# Design review: a minibinder against a Streptomyces DUF3024 protein

This site asks a binder to cover small, nonpolar side chains and exposed backbone while accommodating the acidic and basic groups around them, which are costly to strip of water. The target is a DUF3024 domain-containing protein from Streptomyces, possibly a single domain of it, and the binder is a helical miniprotein of 72 residues.

Target sequence: MKATQATRPSAATKPVRWAADTVATMREGARLRLDYSAQSLWRVDRVIDEIRRDGAPYAAVESVLRGFGAYAGEVVVRHSGAEWWETGGEHWLRTPDGRLWDPIEEARRCYAGDGSLRLLCREATR

Starting binder: MAEIIVEIAKELYEELVENPVDPETFHIYARIFIALLELVEDDDEGRREANRLSFKMYQAWRKMKRRERRRR

Backbone model:
């Protein structure tokens, strides 16, 4: 009688908005142009590394990191035809070959000193 | 309604800029700030402003840290 608790993945729209917000904020607040190219991810990686080196508390940059991860995910979408999916509030990419990617968590790993959005994009679009 | 939440978030940010605080107090304000911003997630104007304020929060932290280094 208990209802099935399995959550079916569904198409997600929030990461696209988060990426767009990030593009606007970086242009206005950091004079950084993000053009959705794979090459722009070198600069994103460097910005996250600067945030880490500054010692900024995670709470102050959590939303910024989410934005960078969503942006990198959009780069993957545009270069591979990947799709955003959402399950229980978590957002993932599925590339056409069926692999799953979590660029938002990768941005958090970059903040921890262990990760790269550029390399994730290269692997996801291979 | 999102306008009121964004206004509260702006006041929180302005308090941090006007009153230099220790890192522990900054963390508390930052957590409150994030909670407020989540409340405007579904409002396009509020969300865009919240994103701007989040980056300004980081810039305020950076400014505070630079002032401490220059005074030493």
């Amino acid at each position: 009688m208990k209802a099935t608790q399995a959550t079916r993945p569904s198409a997600a729209t929030k990461p696209v908005r988060w990426a767009a917000d990030t593009v606007a904020t970086m242009r206005e607040g950091a004079r950084l142009r993000l053009d959705y190219s794979a090459q722009s991810l070198w600069r994103v990686d460097r910005v996250i590394d600067e945030i880490r080196r500054d010692g900024a508390p995670y709470a102050a940059v959590e939303s910024v990191l989410r934005g960078f991860g969503a942006y990198a995910g959009e780069v993957v979408v545009r270069h591979s035809g990947a799709e955003w999916w959402e399950t229980g509030g978590e957002h993932w990419l599925r590339t056409p070959d069926g692999r799953l990617w979590d660029p938002i968590e990768e941005a958090r790993r970059c903040y921890a000193g262990d990760g790269s959005l550029r390399l994730l994009c290269r692997e996801a679009t291979r | 309604m999102a306008e009121i939440i964004v206004e509260i978030a702006k006041e929180l940010y302005e308090e941090l800029v006007e009153n230099p605080v220790d890192p522990e107090t900054f963390h508390i304000y930052a957590r409150i700030f994030i909670a407020l911003l989540e409340l405007v997630e579904d409002d396009d104007e509020g969300r865009r402003e919240a994103n701007r304020l989040s980056f300004k929060m980081y810039q305020a932290w950076r400014k505070m840290k630079r002032r401490e280094r220059r005074r030493r």

All structures and outcomes here are computed, and none has been confirmed by experiment. Each candidate carries changes to the binder and is compared with the template, meaning the best design so far.

At the start, the binder's second helix lies against target Pro57, Ala59 and Ala60, and the following loop reaches target Trp18 and Arg66. Its third helix runs from target Arg17 past Gly29 to Asp54.

## 1. Phe26Leu

Phe26Leu, in the second helix, ranks lower than the template. Leucine still rests on target Pro57, and binder Ser54 gains a hydrogen bond to target Ser63. A flat aromatic face may suit the proline ring better than a branched chain does.

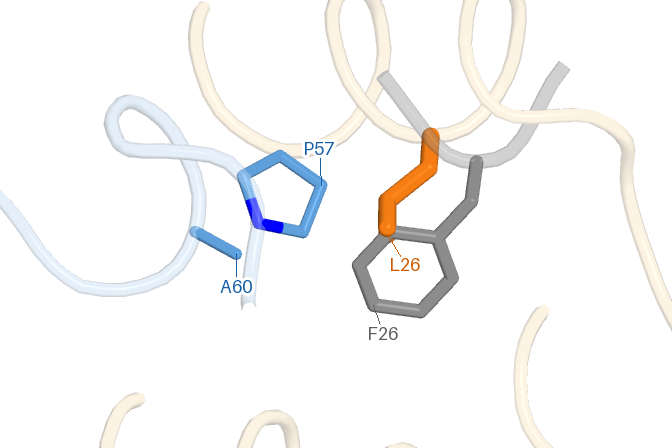
Phe26Leu beside target Pro57 and Ala60, with the old side chain gray, the new one orange and target residues blue. These views use one predicted model apiece and draw its polar contacts as dashes; the discussion ignores those that don't recur across predictions.

## 2. Arg47Tyr

Arg47Tyr, in the third helix, brings a large predicted loss. Arginine forms a salt bridge with target Asp21 despite lying near the positive Arg17, whereas tyrosine turns to target Trp18, Ser63 and Arg66. Binder Glu41 also loses its hydrogen bond to Trp18. New salt bridges from binder Asp42 and Asp44 to target Lys14 and Arg17 apparently do not compensate.

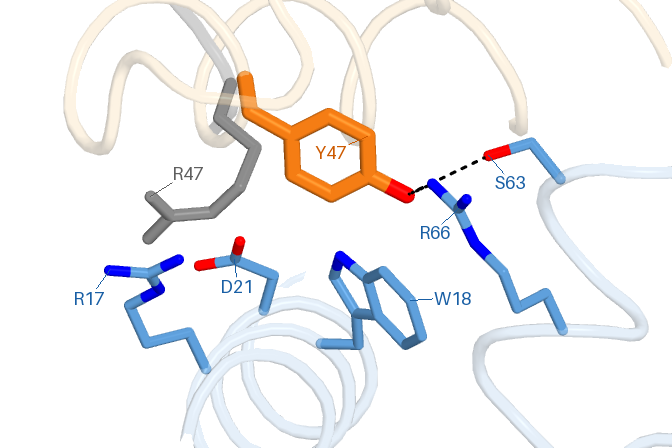
Arg47Tyr among target Arg17, Trp18, Asp21, Ser63 and Arg66.

## 3. Asn51Ser and Phe55His

Together, Asn51Ser and Phe55His sharply reduce predicted binding. In the template's third helix, Asn51 hydrogen-bonds to target Thr25, and Phe55 covers target Thr25, Met26, Gly29 and Ala30. The candidate cannot be placed reliably, so serine's shorter reach and histidine's polarity are only possible causes.

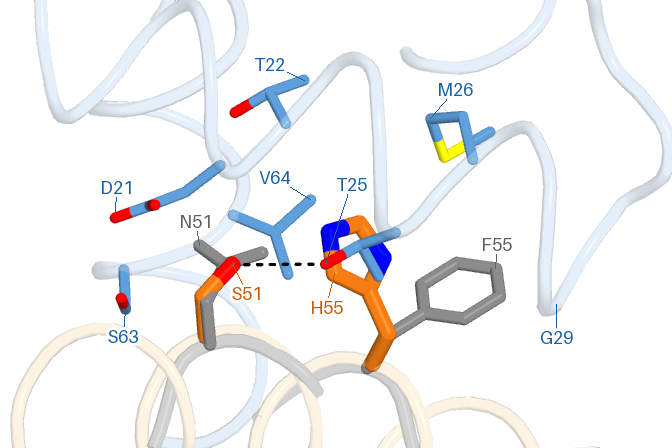
Asn51Ser and Phe55His near target Asp21, Thr25, Met26 and Gly29.

## 4. Phe26Tyr and Arg48Tyr

Pairing Phe26Tyr with Arg48Tyr is expected to hurt badly. The original side chains lie against target Pro57 and Asp21, respectively. No dependable arrangement emerges for the new complex, and this candidate alone cannot separate the changes.

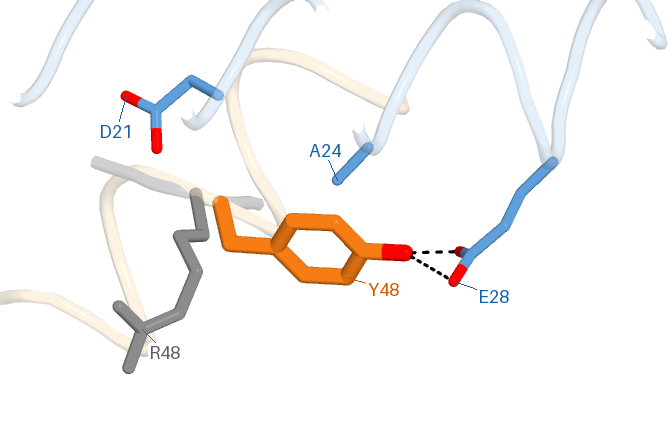
Arg48Tyr with target Asp21, Ala24 and Glu28.

## 5. His27Thr and Arg62Tyr

With His27Thr and Arg62Tyr, predicted binding is reduced. Threonine keeps the contact with target Pro57, while tyrosine stays against target Asp54 but cannot reproduce arginine's salt bridge. The missing charge pair is a plausible cause, though neither change is isolated.

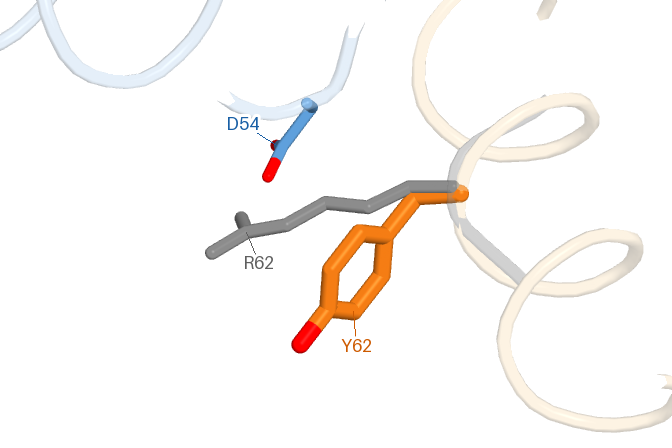
Arg62Tyr next to target Asp54.

## 6. Arg31Val and Glu41Thr

Arg31Val with Glu41Thr makes a far poorer predicted binder. In the template, Arg31 only grazes target Ala59, while the loop residue Glu41 hydrogen-bonds to target Trp18 and pairs with Arg66. Losing that carboxylate seems the likelier problem, but the candidate's binding mode is too uncertain to tell.

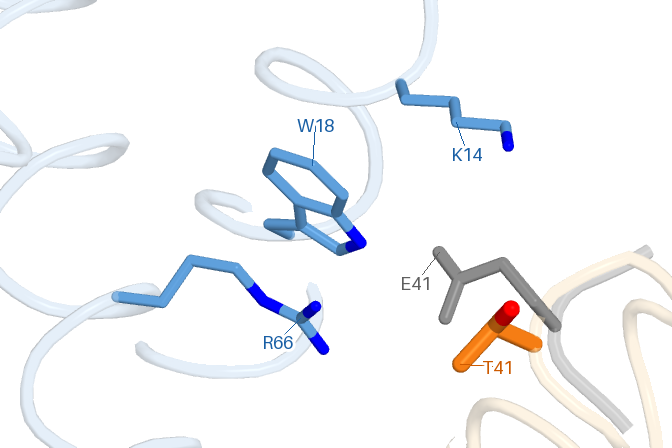
Glu41Thr with target Lys14, Trp18 and Arg66.

## 7. Arg47Asn

Arg47Asn is a predicted loss. Asparagine trades the salt bridge to target Asp21 for a hydrogen bond to target Arg66, and binder Glu41 lets go of both Trp18 and Arg66. Binder Asp42 and Asp44 gain the same salt bridges as in candidate 2. The contacts do not explain why the loss is milder here.

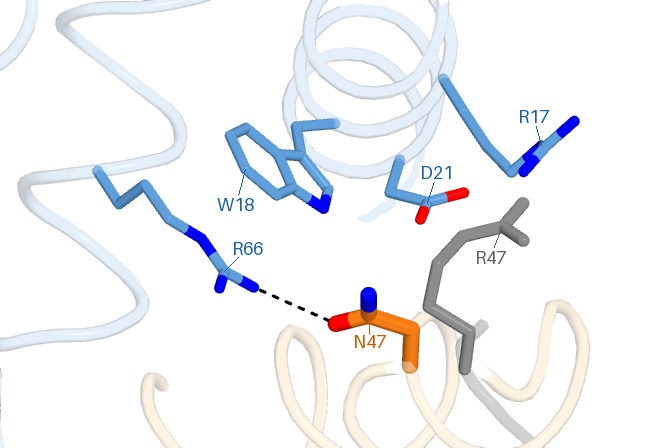
Arg47Asn among target Arg17, Trp18, Asp21 and Arg66.

## 8. Arg48Leu and Tyr58Lys

The candidate carrying Arg48Leu and Tyr58Lys ranks far lower. The template's Tyr58 nestles against target Ile51, Ala56 and Val61 and hydrogen-bonds to Asp54. Lysine would bring a charge into that largely nonpolar patch, but the modelled placement is unreliable, and removing binder Arg48 from beside target Asp21 may also matter.

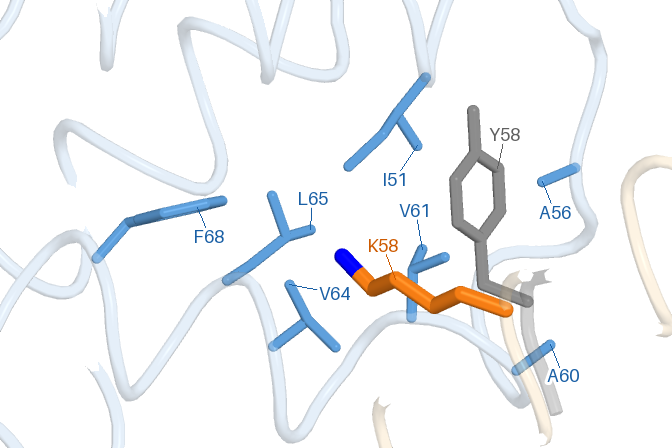
Tyr58Lys laid onto the template's pose, near target Ile51, Ala56 and Val61.

## 9. Phe26Tyr

On its own, Phe26Tyr is expected to hurt. The ring stays on target Pro57 and also reaches Ala60, so the cost may lie in bringing a hydroxyl to a nonpolar surface. The loss is smaller than in candidate 4, suggesting that Arg48Tyr adds to the damage there.

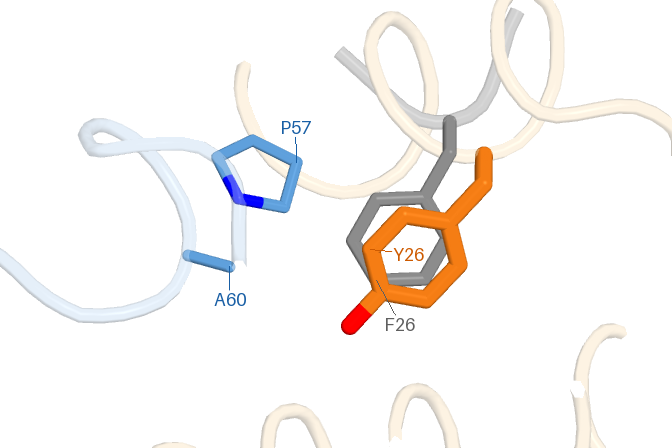
Phe26Tyr beside target Pro57 and Ala60.

## 10. Glu41Gln and Arg62Glu

Predicted binding falls steeply with Glu41Gln and Arg62Glu. Glutamine removes the charge that pairs with target Arg66, and glutamate puts an acid where the template pairs with target Asp54. Either could be responsible, and there is no trustworthy model of the complex to inspect.

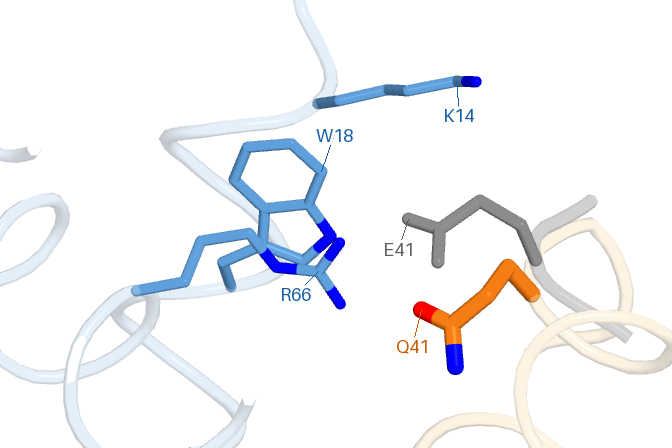
Glu41Gln with target Lys14, Trp18 and Arg66.

## 11. Tyr58Phe

Tyr58Phe produces a large predicted loss. It removes only the hydroxyl that hydrogen-bonds to target Asp54, yet the binder no longer settles into a convincing position. That bond probably helps to anchor the ring.

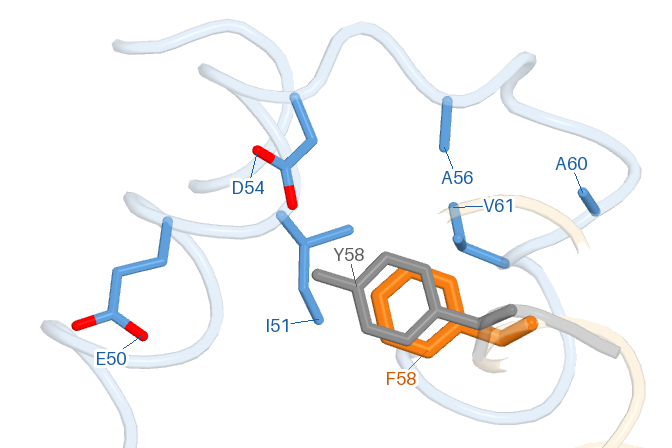
Tyr58Phe among target Ile51, Asp54, Ala56 and Val61.

## 12. Pro23Glu and His27Asp

Pro23Glu with His27Asp ranks higher, and this candidate becomes the template. Binder Pro23 has no consistent target contact, whereas glutamate brushes target Gly55 and Pro57. Aspartate sits against Pro57 as histidine does. These contacts explain little. Acidic residues may favor the start of the second helix, but neither change can be credited alone.

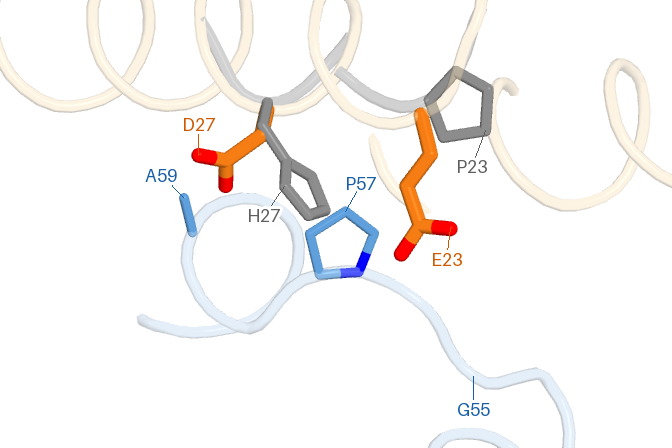
Pro23Glu and His27Asp near target Gly55, Pro57 and Ala59.

## 13. Asn51His

Asn51His improves predicted binding and is carried forward. Histidine keeps the contact with target Asp21 and the hydrogen bond to Thr25, and now also lies against Thr22 and Thr25. The larger polar ring appears to fill this spot better, even though binder Met57 loses touch with target Ala60.

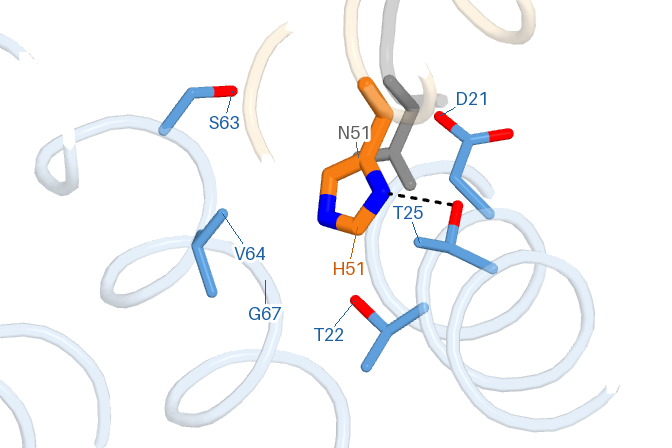
Asn51His with target Asp21, Thr22, Thr25 and Ser63.

## 14. Trp61Gly

Trp61Gly, late in the third helix, is a much poorer predicted binder. Tryptophan covers the target loop of Gly55, Ala56 and Pro57, where glycine makes no lasting contact. Binder Ala30, Phe55 and Tyr58 also lose some packing. The broad indole probably helps seat the binder, and glycine may loosen the helix as well.

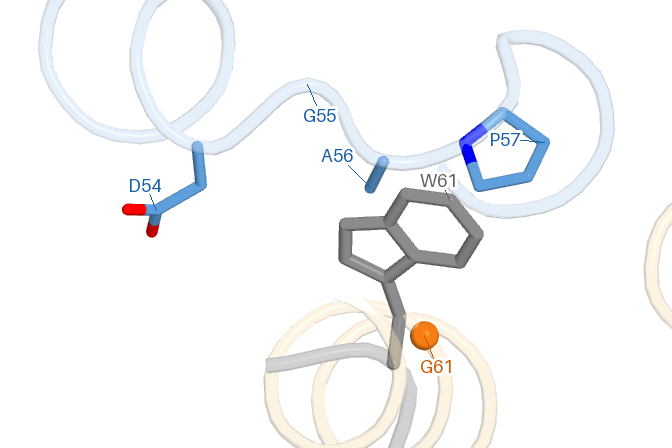
Trp61Gly beside target Asp54, Gly55, Ala56 and Pro57.

## 15. Arg31Lys and Tyr58Phe

Combining Arg31Lys and Tyr58Phe greatly reduces predicted binding. Lysine, like arginine, merely skims target Ala59. Phenylalanine retains target Ile51, Ala56 and Val61 but loses both packing and hydrogen bonding to Asp54. Read alongside candidate 11, this points to the missing hydroxyl.

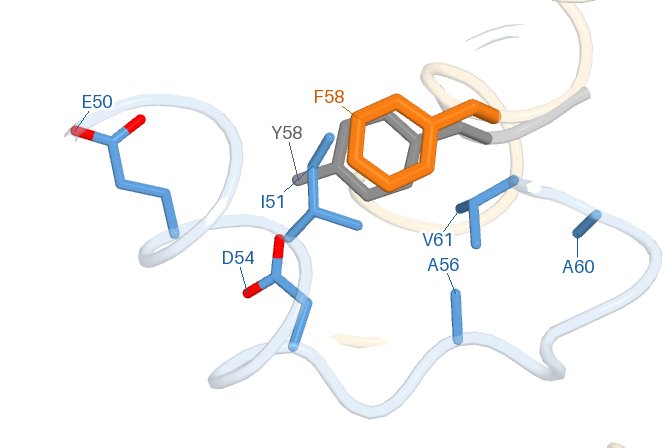
Tyr58Phe with target Ile51, Asp54, Ala56 and Val61.

## 16. Ile34Lys

Ile34Lys, in the second helix, is a predicted gain and joins the template. Lysine preserves the contact with target Ala59 and adds a salt bridge to target Glu62. Its hydrocarbon stem seems to stand in for isoleucine while its charged tip reaches a new partner.

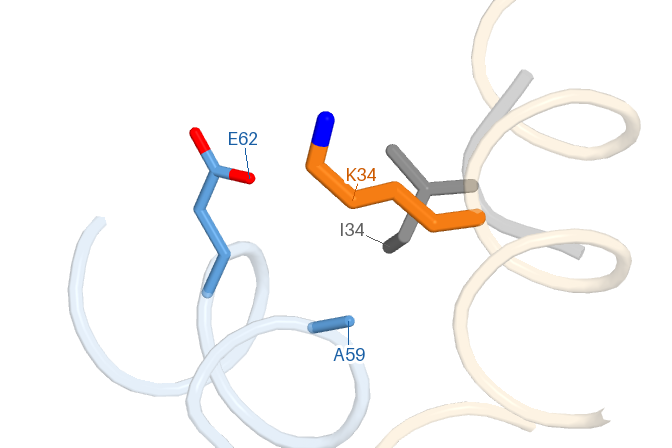
Ile34Lys next to target Ala59 and Glu62.

## 17. Arg48Leu and Phe55Leu

Arg48Leu plus Phe55Leu ranks far below the template. By now, binder Arg48 hydrogen-bonds to target Thr25 and pairs with Glu28, and leucine can do neither, although binder Arg52 picks up Glu28. Binder Leu55 keeps target Met26 and Gly29 but gives up Thr25, Ala30 and Val64. Both changes may contribute.

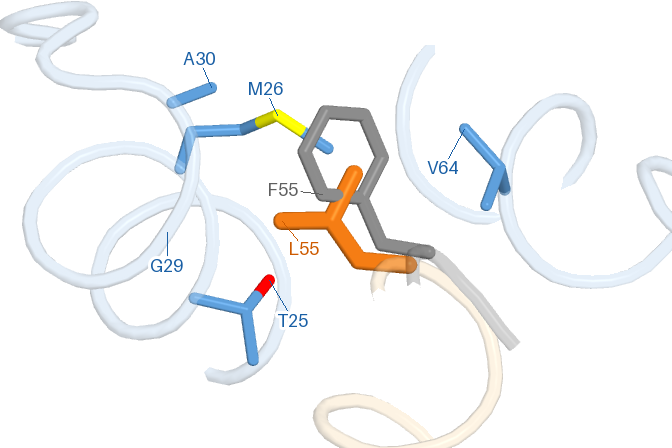
Phe55Leu among target Thr25, Met26, Gly29, Ala30 and Val64.

## 18. Glu41Gly

Glu41Gly is expected to hurt severely. The hydrogen bond to target Trp18 and the salt bridge to Arg66 disappear, and binder Arg48 loses contacts with target Asp21, Ala24 and Thr25. The glutamate likely holds this end of the interface in place, though added loop flexibility could also play a part.

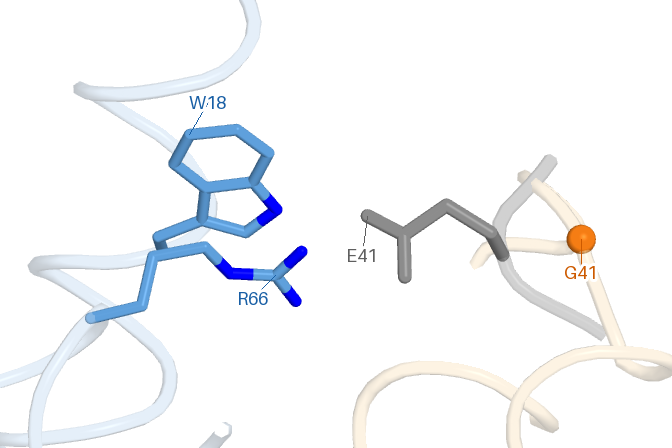
Glu41Gly with target Trp18 and Arg66.

## 19. Arg47Tyr

On the current template, Arg47Tyr leaves predicted binding about unchanged and is not kept. Tyrosine rests on target Asp21 and hydrogen-bonds to Arg66, while binder Arg48 leaves target Thr25 and Glu28 to take over the Asp21 salt bridge. Binder Glu41 keeps its bond to target Trp18. These differences may explain why the large loss of candidate 2 does not recur.

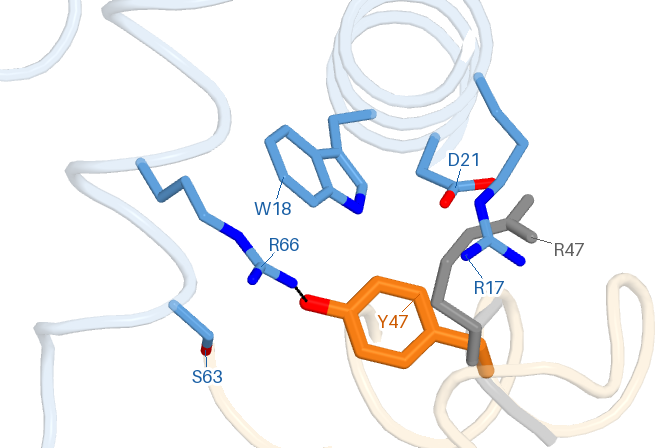
Arg47Tyr with target Arg17, Trp18, Asp21, Ser63 and Arg66.

## The resulting design

Candidate 16 is the best overall, carrying Pro23Glu, His27Asp, Ile34Lys and Asn51His. It ranks far higher than the starting binder, and its interface is predicted with confidence.

Final binder: MAEIIVEIAKELYEELVENPVDEETFDIYARIFKALLELVEDDDEGRREAHRLSFKMYQAWRKMKRRERRRR

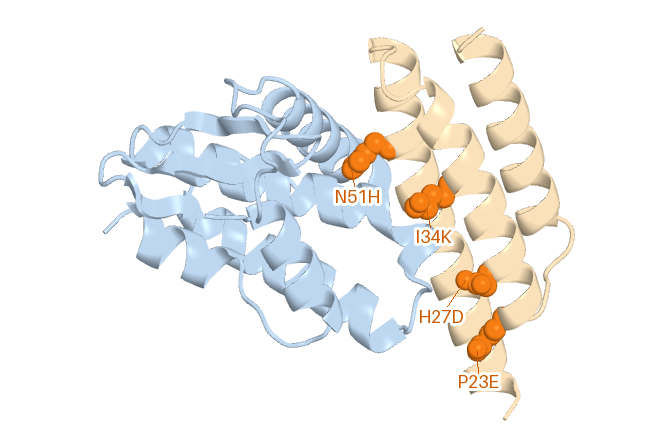
The whole final complex, with the target pale blue, the binder pale orange and side chains that differ from the start as orange spheres.

## What this target wants from a binder

The predictions favor aromatic side chains over the target's nonpolar patches. The clearest cases are binder Tyr58, whose hydroxyl reaches target Asp54, and binder Trp61 on the neighboring target loop. Binder Phe26 suits target Pro57 better than leucine or tyrosine does. Binder Phe55 also appears important, although it is only changed alongside other residues.

Around these rings, the predictions favor matched polar partners: binder Glu41 for target Trp18 and Arg66, binder Lys34 for target Glu62, and binder His51 for target Thr22 and Thr25. Paired changes give more tentative support to acids at binder positions 23 and 27 and to arginines at 48 and 62. Arginine is the safest choice at binder position 47, where tolerance of tyrosine depends on the rest of the design.

The changes to avoid, by these predictions, are shrinking the interface aromatics, removing the hydroxyl of binder Tyr58, putting glycine at an anchoring position, and leaving target Asp21, Asp54 or Arg66 without an oppositely charged partner.